# A nanobody against a SWIM-type domain

The starting design is a 124-residue nanobody that rests all three CDR loops and part of its framework on a SWIM-type domain-containing protein from Acidobacteriota. Nothing here is measured in a lab: the structures are modelled, and each effect is called from a prediction of interface quality.

Target: MFILQSREQIQKAVERAKARHTLVRFVRFGEYLVRGAAGNFYTVKCEKRGSMKVVDCNCVAGTYGSECYHAASALSLHVGLAACRAH

Starting design: EVQLVESGGGLVRAGGSLRLSCAASLRPSDLYYAIFGWFRQDPGKEREFVAAIEWAGGETSYPDSVKGRFTISKDNARNAVYLQMNNLKPEDTAVYYCAVDLNKYPYYRPILYWGQGTQVTVSS

A model of the two together, with the target as the first chain:
Amino acid sequence: MFILQSREQIQKAVERAKARHTLVRFVRFGEYLVRGAAGNFYTVKCEKRGSMKVVDCNCVAGTYGSECYHAASALSLHVGLAACRAH
Amino acid sequence: EVQLVESGGGLVRAGGSLRLSCAASLRPSDLYYAIFGWFRQDPGKEREFVAAIEWAGGETSYPDSVKGRFTISKDNARNAVYLQMNNLKPEDTAVYYCAVDLNKYPYYRPILYWGQGTQVTVSS
């Protein structure tokens, strides 16, 4: 998992997601399934822990704290959904 | 059965380069879905993630500590994964492990199968 620390991280995630056309399936607010190139799905969770915004993908890179395209793709959807719920 | 065999470790001076190899013995059906990784470990410390590659799509991921210096790659014909390590520093000294996650379940953490490791030593 990794912690979102800046708007720049979110912007980079959105651009990475646009470049890949990755399928993201909504499970519930803050939980998404992202399809990998082999057709397998990864689970991405976007949640708050106190004041920290945490993004966690169950792939190898995500498990060890690095950003991956799965997390970027899910985060792109999540921020859009979070904005809609704030209204 | 999953078997991973690393090679290519050795002694190199700071600023030098090494290329590690990982030969994988997997069923073809397992290989297609696999995510391979390289990890490293100093004595008495936890294993540190270094690089990952998604076999089917070739997508790679790196932590900031090695980004721009290390490159993971694959060879479909040889069922092999490589780690090119450039501009090596003494801090890169470690045992390097190849690992694979067969990526079979969306709700579970990776189940990593590990190689035996290869020593990399970077001298000043």
């Amino acid at each position: 998992m990794f912690i979102l620390q800046s708007r720049e991280q979110i912007q980079k995630a959105v651009e990475r997601a646009k470049a890949r056309h990755t399928l993201v399936r909504f499970v519930r607010f803050g939980e998404y399934l992202v399809r990998g190139a082999a057709g397998n799905f990864y689970t991405v969770k976007c949640e708050k822990r106190g004041s920290m915004k945490v993004v966690d993908c169950n792939c190898v890179a995500g498990t060890y704290g690095s950003e991956c395209y799965h997390a970027a793709s899910a985060l792109s959807l999540h921020v859009g959904l979070a904005a809609c719920r704030a209204h | 059965e999953v078997q991973l065999v690393e090679s290519g470790g050795g002694l190199v001076r700071a600023g030098g380069s090494l290329r590690l190899s990982c030969a994988a013995s997997l069923r073809p059906s397992d290989l297609y879905y696999a995510i391979f990784g390289w990890f490293r470990q100093d004595p008495g410390k936890e294993r540190e993630f270094v690089a990952a590659i998604e076999w089917a799509g070739g997508e790679t991921s790196y932590p900031d500590s090695v980004k721009g210096r290390f490159t993971i790659s694959k060879d479909n014909a040889r069922n092999a994964v490589y780690l090119q390590m450039n501009n090596l520093k003494p801090e890169d000294t470690a045992v390097y492990y190849c690992a694979v996650d067969l990526n079979k379940y969306p709700y579970y953490r990776p189940i990593l199968y590990w190689g035996q490791g290869t020593q990399v030593t970077v001298s000043s």

Both chains are numbered sequentially, not by an antibody scheme. The binder's F39, F49, P110 and L112 gather around the target's helical V60 and Y64. In CDR3, P106 pairs backbones with the target's strand residue T43, and R109 reaches the target's D56. CDR1 leans on the target's loop at A38, while CDR2 meets its A37, R20 and Y69. All swaps below are in the binder.

## The CDR3 loop

The mutant R109Y/L112E scores far below the starting design. R109 forms a salt bridge with target D56 and hydrogen bonds to target T63 and the C57 backbone, while L112 packs against target Y64. Tyrosine cannot supply the positive charge, and glutamate is a poor substitute for a hydrocarbon. Either could explain why no reliable pose emerges.

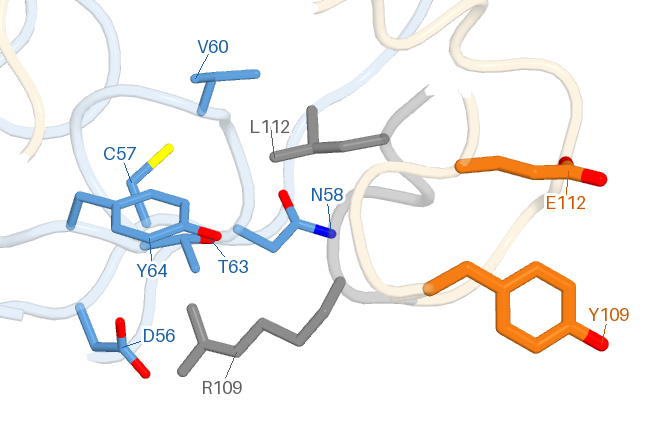
R109Y/L112E laid onto the earlier pose near target D56, T63 and Y64, with old side chains gray, new ones orange and target residues blue. Only one of the repeated predictions is pictured each time, with dashes for its possible hydrogen bonds; the text follows the consensus of the predictions, so the two can differ.

K104R/Y107S is predicted to improve binding and becomes the best design so far. Neither new CDR3 side chain holds a steady contact, and the old Y107 only grazed the target. Binder Y108 now packs against target T43 and N58, but other contacts fade, so the gain has no clear explanation.

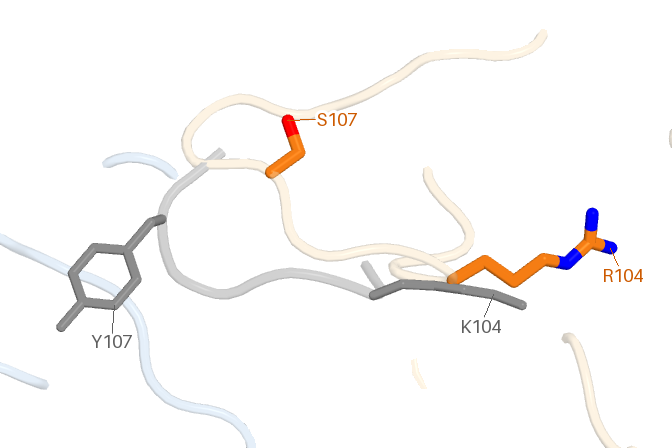
Y107S and K104R, with the old binder laid onto the new pose and no target residue close enough to draw.

## CDR1, CDR2 and the surface around target V60

Y32R/Y33F/I35T, all in CDR1, scores above the best design so far and is carried forward. F33 keeps the contact with target A38, which R32 only brushes. The smaller T35 still meets target V60 but no longer Y42. With contacts mostly shed, the source of the gain is unclear.

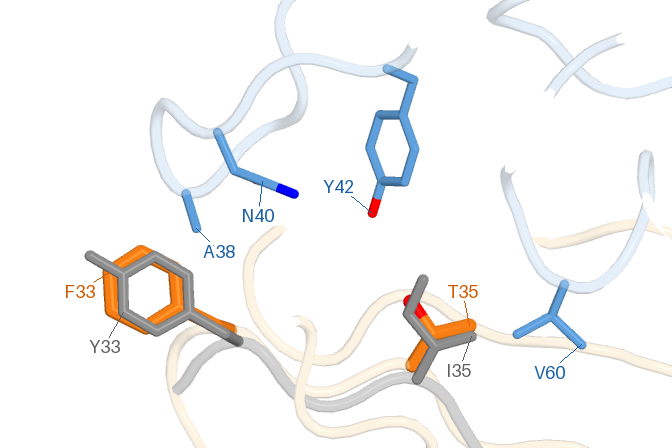
I35T and Y33F beside target A38, N40, Y42 and V60.

S61R/L112P makes a far poorer predicted binder, with no dependable pose. In CDR2, S61 lies close to target R16 and E67, where arginine may be too bulky. Proline replaces the leucine resting on target Y64 and may also distort the end of CDR3.

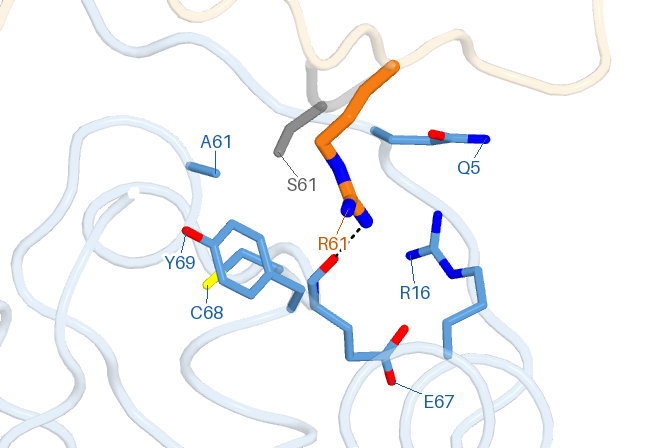
S61R near target R16, A61, E67 and C68.

T35W/E54W/P110T is predicted to impair binding severely. The binder's T35 and P110 both sit against target V60, and its E54 hydrogen-bonds to target Y69 and H70. No convincing pose remains, plausibly because two tryptophans crowd the interface and the CDR2 carboxylate is gone.

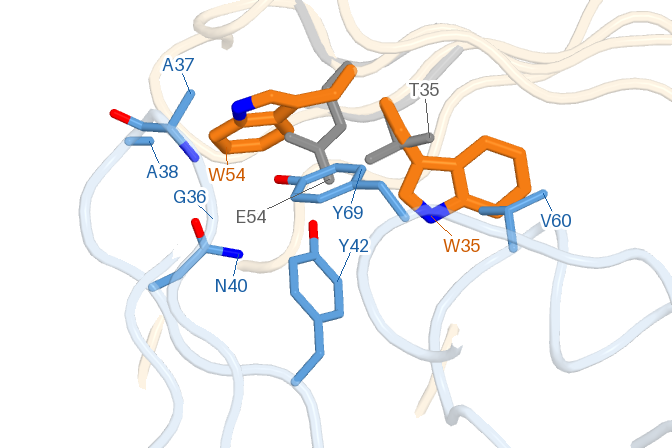
E54W and T35W laid onto the earlier pose near target A37, Y42, V60 and Y69.

A56R/N103D/R109A also falls far below the best design so far. Alanine cannot reproduce the polar links of R109, and arginine is much larger than the A56 tucked against target A37 and A38. N103 had only marginal contact. The model settles on no pose that could separate these causes.

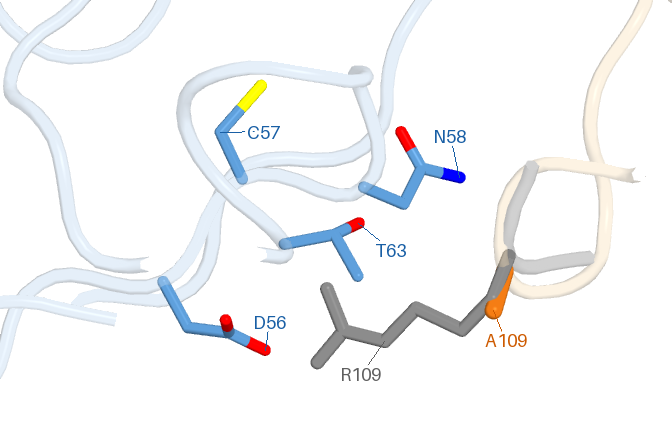
R109A beside target D56, C57, N58 and T63.

## The target's Y69 patch and neighbouring loops

E59Y/P106N leaves predicted binding about the same and is not kept. In CDR2, Y59 gives up the salt bridge to target R20 but still packs against target R20 and Y69. N106 loses a backbone hydrogen bond to target N58, while binder Y108 gains one. The salt bridge therefore looks dispensable in this setting.

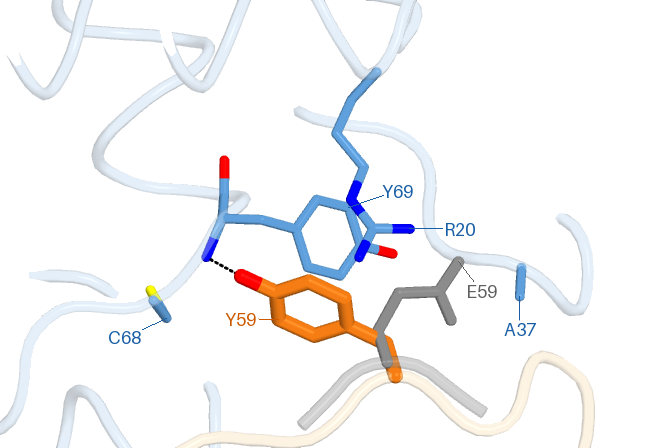
E59Y beside target R20 and Y69.

With R32F/A52V/E54Q, the design is a poorer predicted binder. F32 gains packing on target A38, and V52 on target V60 and A61. Q54 retains hydrogen bonds to target Y69 and H70 but loses its charge and its packing on Y69. That loss may matter, or valine may wedge the surfaces apart, since binder F49 leaves target V60.

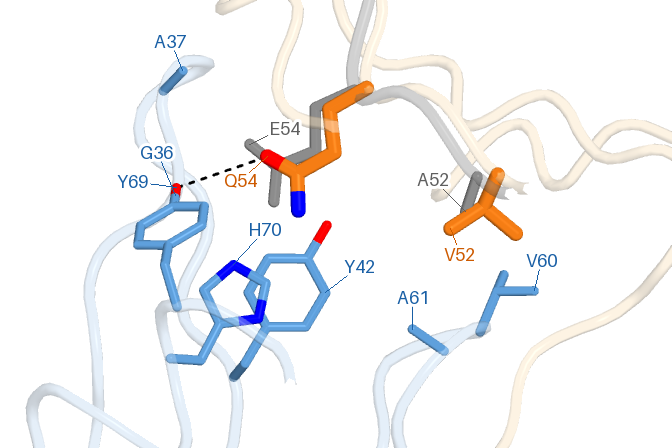
E54Q and A52V near target V60, A61, Y69 and H70.

F33Y/T35E scores level with the best design so far, which stays in place. Y33 adds contact with target N40. E35 packs against target Y42, C59 and V60 and hydrogen-bonds to the V60 backbone, which may offset the cost of enclosing a charge. Meanwhile, binder E54 trades its bond to target H70 for one to the A37 backbone.

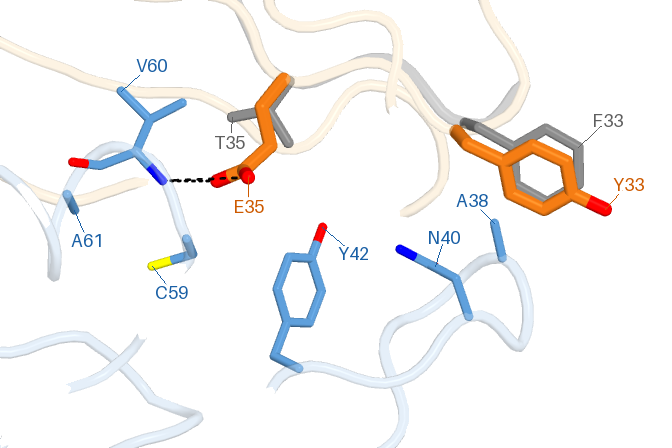
T35E and F33Y beside target A38, N40, Y42 and V60.

For A56P/E59K/L112F, the prediction is much weaker binding. K59 puts a positive charge beside target R20, and since neutral tyrosine was tolerated here, repulsion is a plausible cause. P56 also loses target A37. F112 reaches target V60 as well as Y64, but the extra contact does not rescue the mutant.

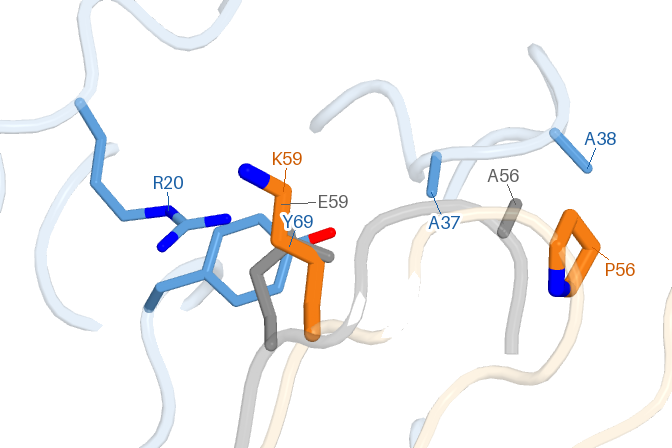
E59K and A56P near target R20, A37, A38 and Y69.

## CDR3 along the target's strands

R32Q/D101Q scores far below the best design so far. Q32, like arginine, only skims target A38. The longer Q101 hydrogen-bonds to the target backbone at N58 and V60, but established contacts give way: binder P110 leaves target V60, R109 releases the target's C57 backbone, and E54 loses target H70. Glutamine may be displacing a better arrangement.

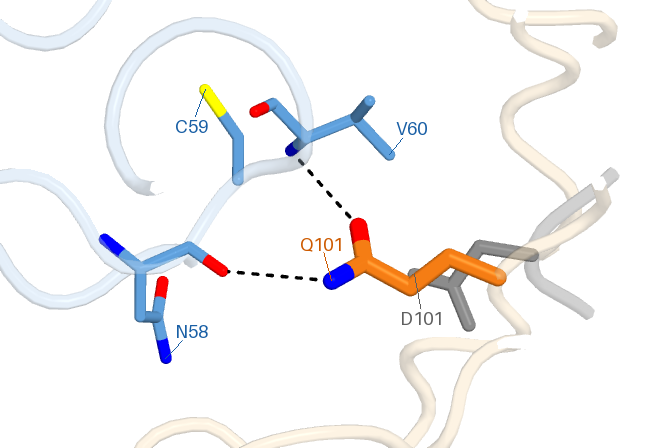
D101Q beside target N58, C59 and V60.

S29Y/L31I/G58S/S107Y is a better predicted binder and becomes the best design so far. Only the restored Y107 makes steady contact, laying its ring on target L33 and T43. Binder T35 gains a hydrogen bond to target Y42, and E54 engages target A37. Because an earlier gain came with removing this tyrosine, its value may depend on context, and the other swaps could act through loop shape.

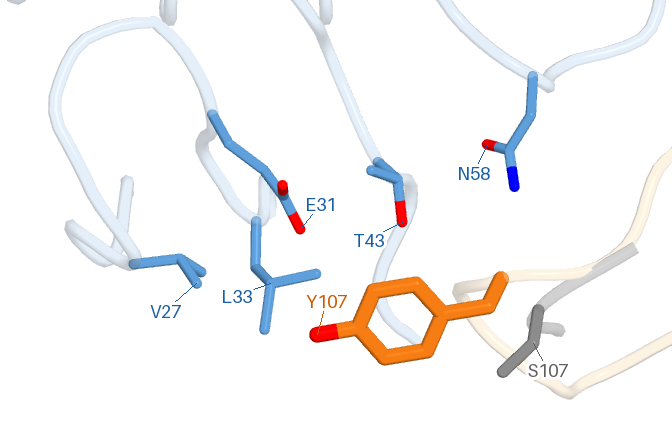
S107Y near target V27, E31, L33, T43 and N58.

## The polar contacts of CDR2 and CDR3

E54S/R109N is predicted to impair binding greatly and yields no trustworthy pose. By now, binder E54 hydrogen-bonds to target Y42, Y69, H70 and the A37 backbone, while R109 still bridges to target D56. Both replacements are polar but shorter and uncharged, which suggests that polarity alone is not enough.

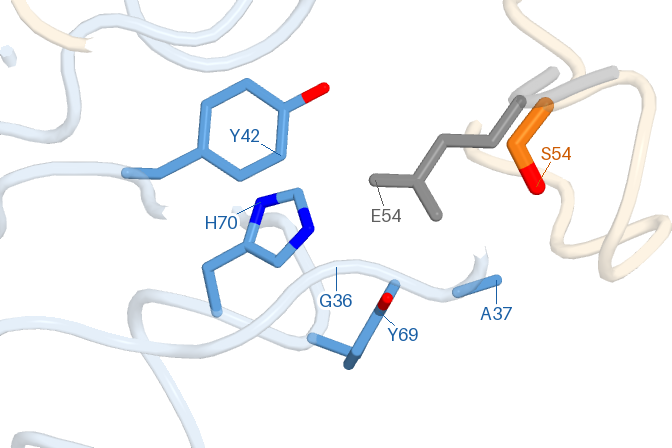
E54S near target A37, Y42, Y69 and H70.

A52G/A56H/Y108W is a much poorer predicted binder. G52 drops a faint contact with target V60, H56 still meets target A37 and A38, and W108 keeps the backbone bond to target N58. However, binder E54 loses target A37, and T35 loses its bond to target Y42. The larger histidine may push CDR2 outward.

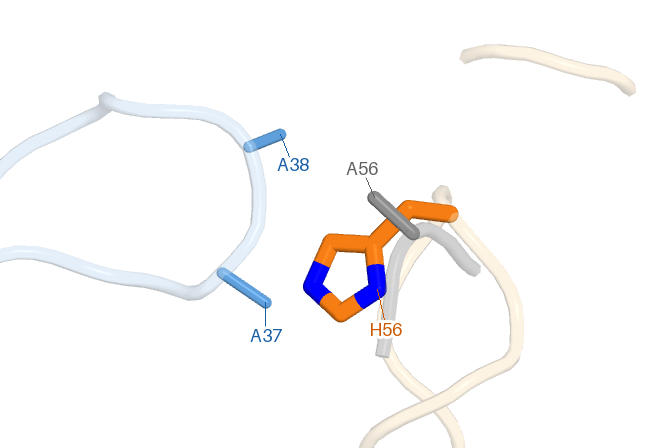
A56H beside target A37 and A38.

G57E/Y107F/Y108R lands far below the best design so far, although E57 forms a new salt bridge with target R20. F107 keeps target L33 but loses T43, and R108 preserves the backbone bond to target N58. Binder F39 slips off target V60, and the bonds from T35 to target Y42 and from E54 to target A37 disappear, hinting at a less snug fit overall.

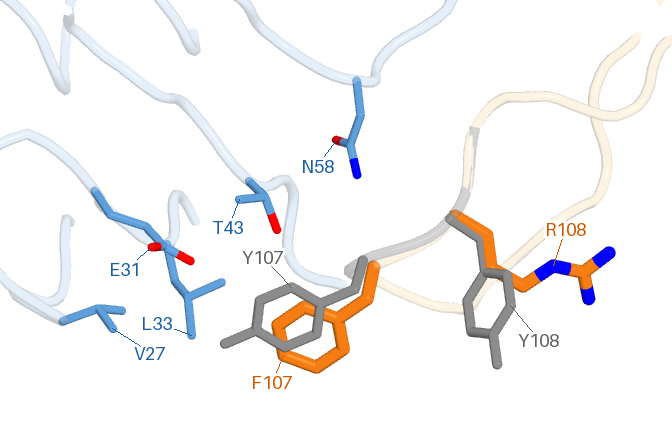
Y107F and Y108R near target L33, T43 and N58.

E54R/A56I/S61G/R104K is predicted to weaken binding sharply, and the nanobody docks differently. R54 abandons the target's Y69 patch for its N58 and V60. I56 and K104 have no steady partner, and G61 lacks serine's bond to the target's E67 backbone. Charge reversal at binder position 54 is a likely contributor, though it is not isolated.

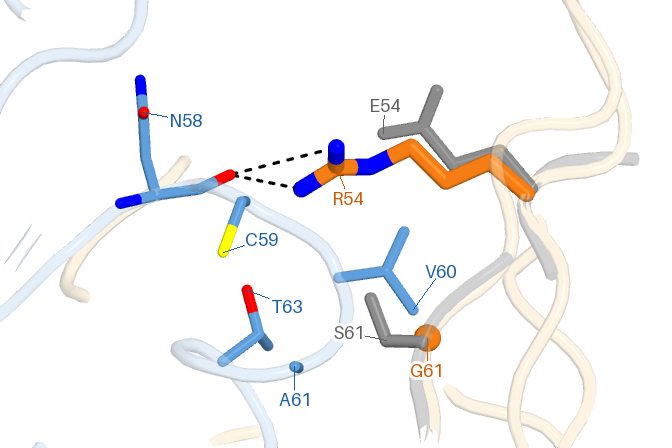
E54R and S61G near target N58, V60 and A61, with the old binder laid onto the new pose.

## What the target wants

The best design overall carries S29Y/L31I/Y32R/Y33F/I35T/G58S/K104R, with position 107 back at tyrosine. It scores far above the starting design, and its interface is modelled with confidence.

Final design: EVQLVESGGGLVRAGGSLRLSCAASLRPYDIRFATFGWFRQDPGKEREFVAAIEWAGSETSYPDSVKGRFTISKDNARNAVYLQMNNLKPEDTAVYYCAVDLNRYPYYRPILYWGQGTQVTVSS

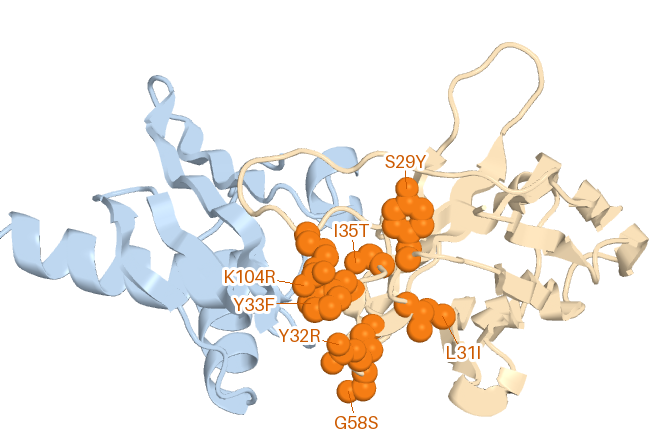
The final complex, with the target pale blue, the binder pale orange and side chains that differ from the start as orange spheres.

Because swaps always come in groups, preferences at single positions are inferences. The predictions favor a hydrophobic cover for target V60 and Y64, supplied by binder F39, F49, P110 and L112, with a long, charged side chain on either side. Binder E54 serves target Y42, Y69, H70 and the A37 backbone, and binder R109 serves target D56, C57 and T63. Every mutant that replaces E54, R109 or L112 scores lower, as does every one that enlarges the binder's A56 beside target A37 and A38.

The modelled fit also uses the CDR3 backbone to bond with target T43 and N58, and an aromatic residue at binder position 33 against target A38. Binder position 35 appears to accept threonine or glutamate, and position 59 glutamate or tyrosine. The predictions argue against a positive charge facing target R20, against bulky residues at binder positions 35, 54 and 56, and against adding a hydrogen bond or salt bridge at the expense of the contacts already in place.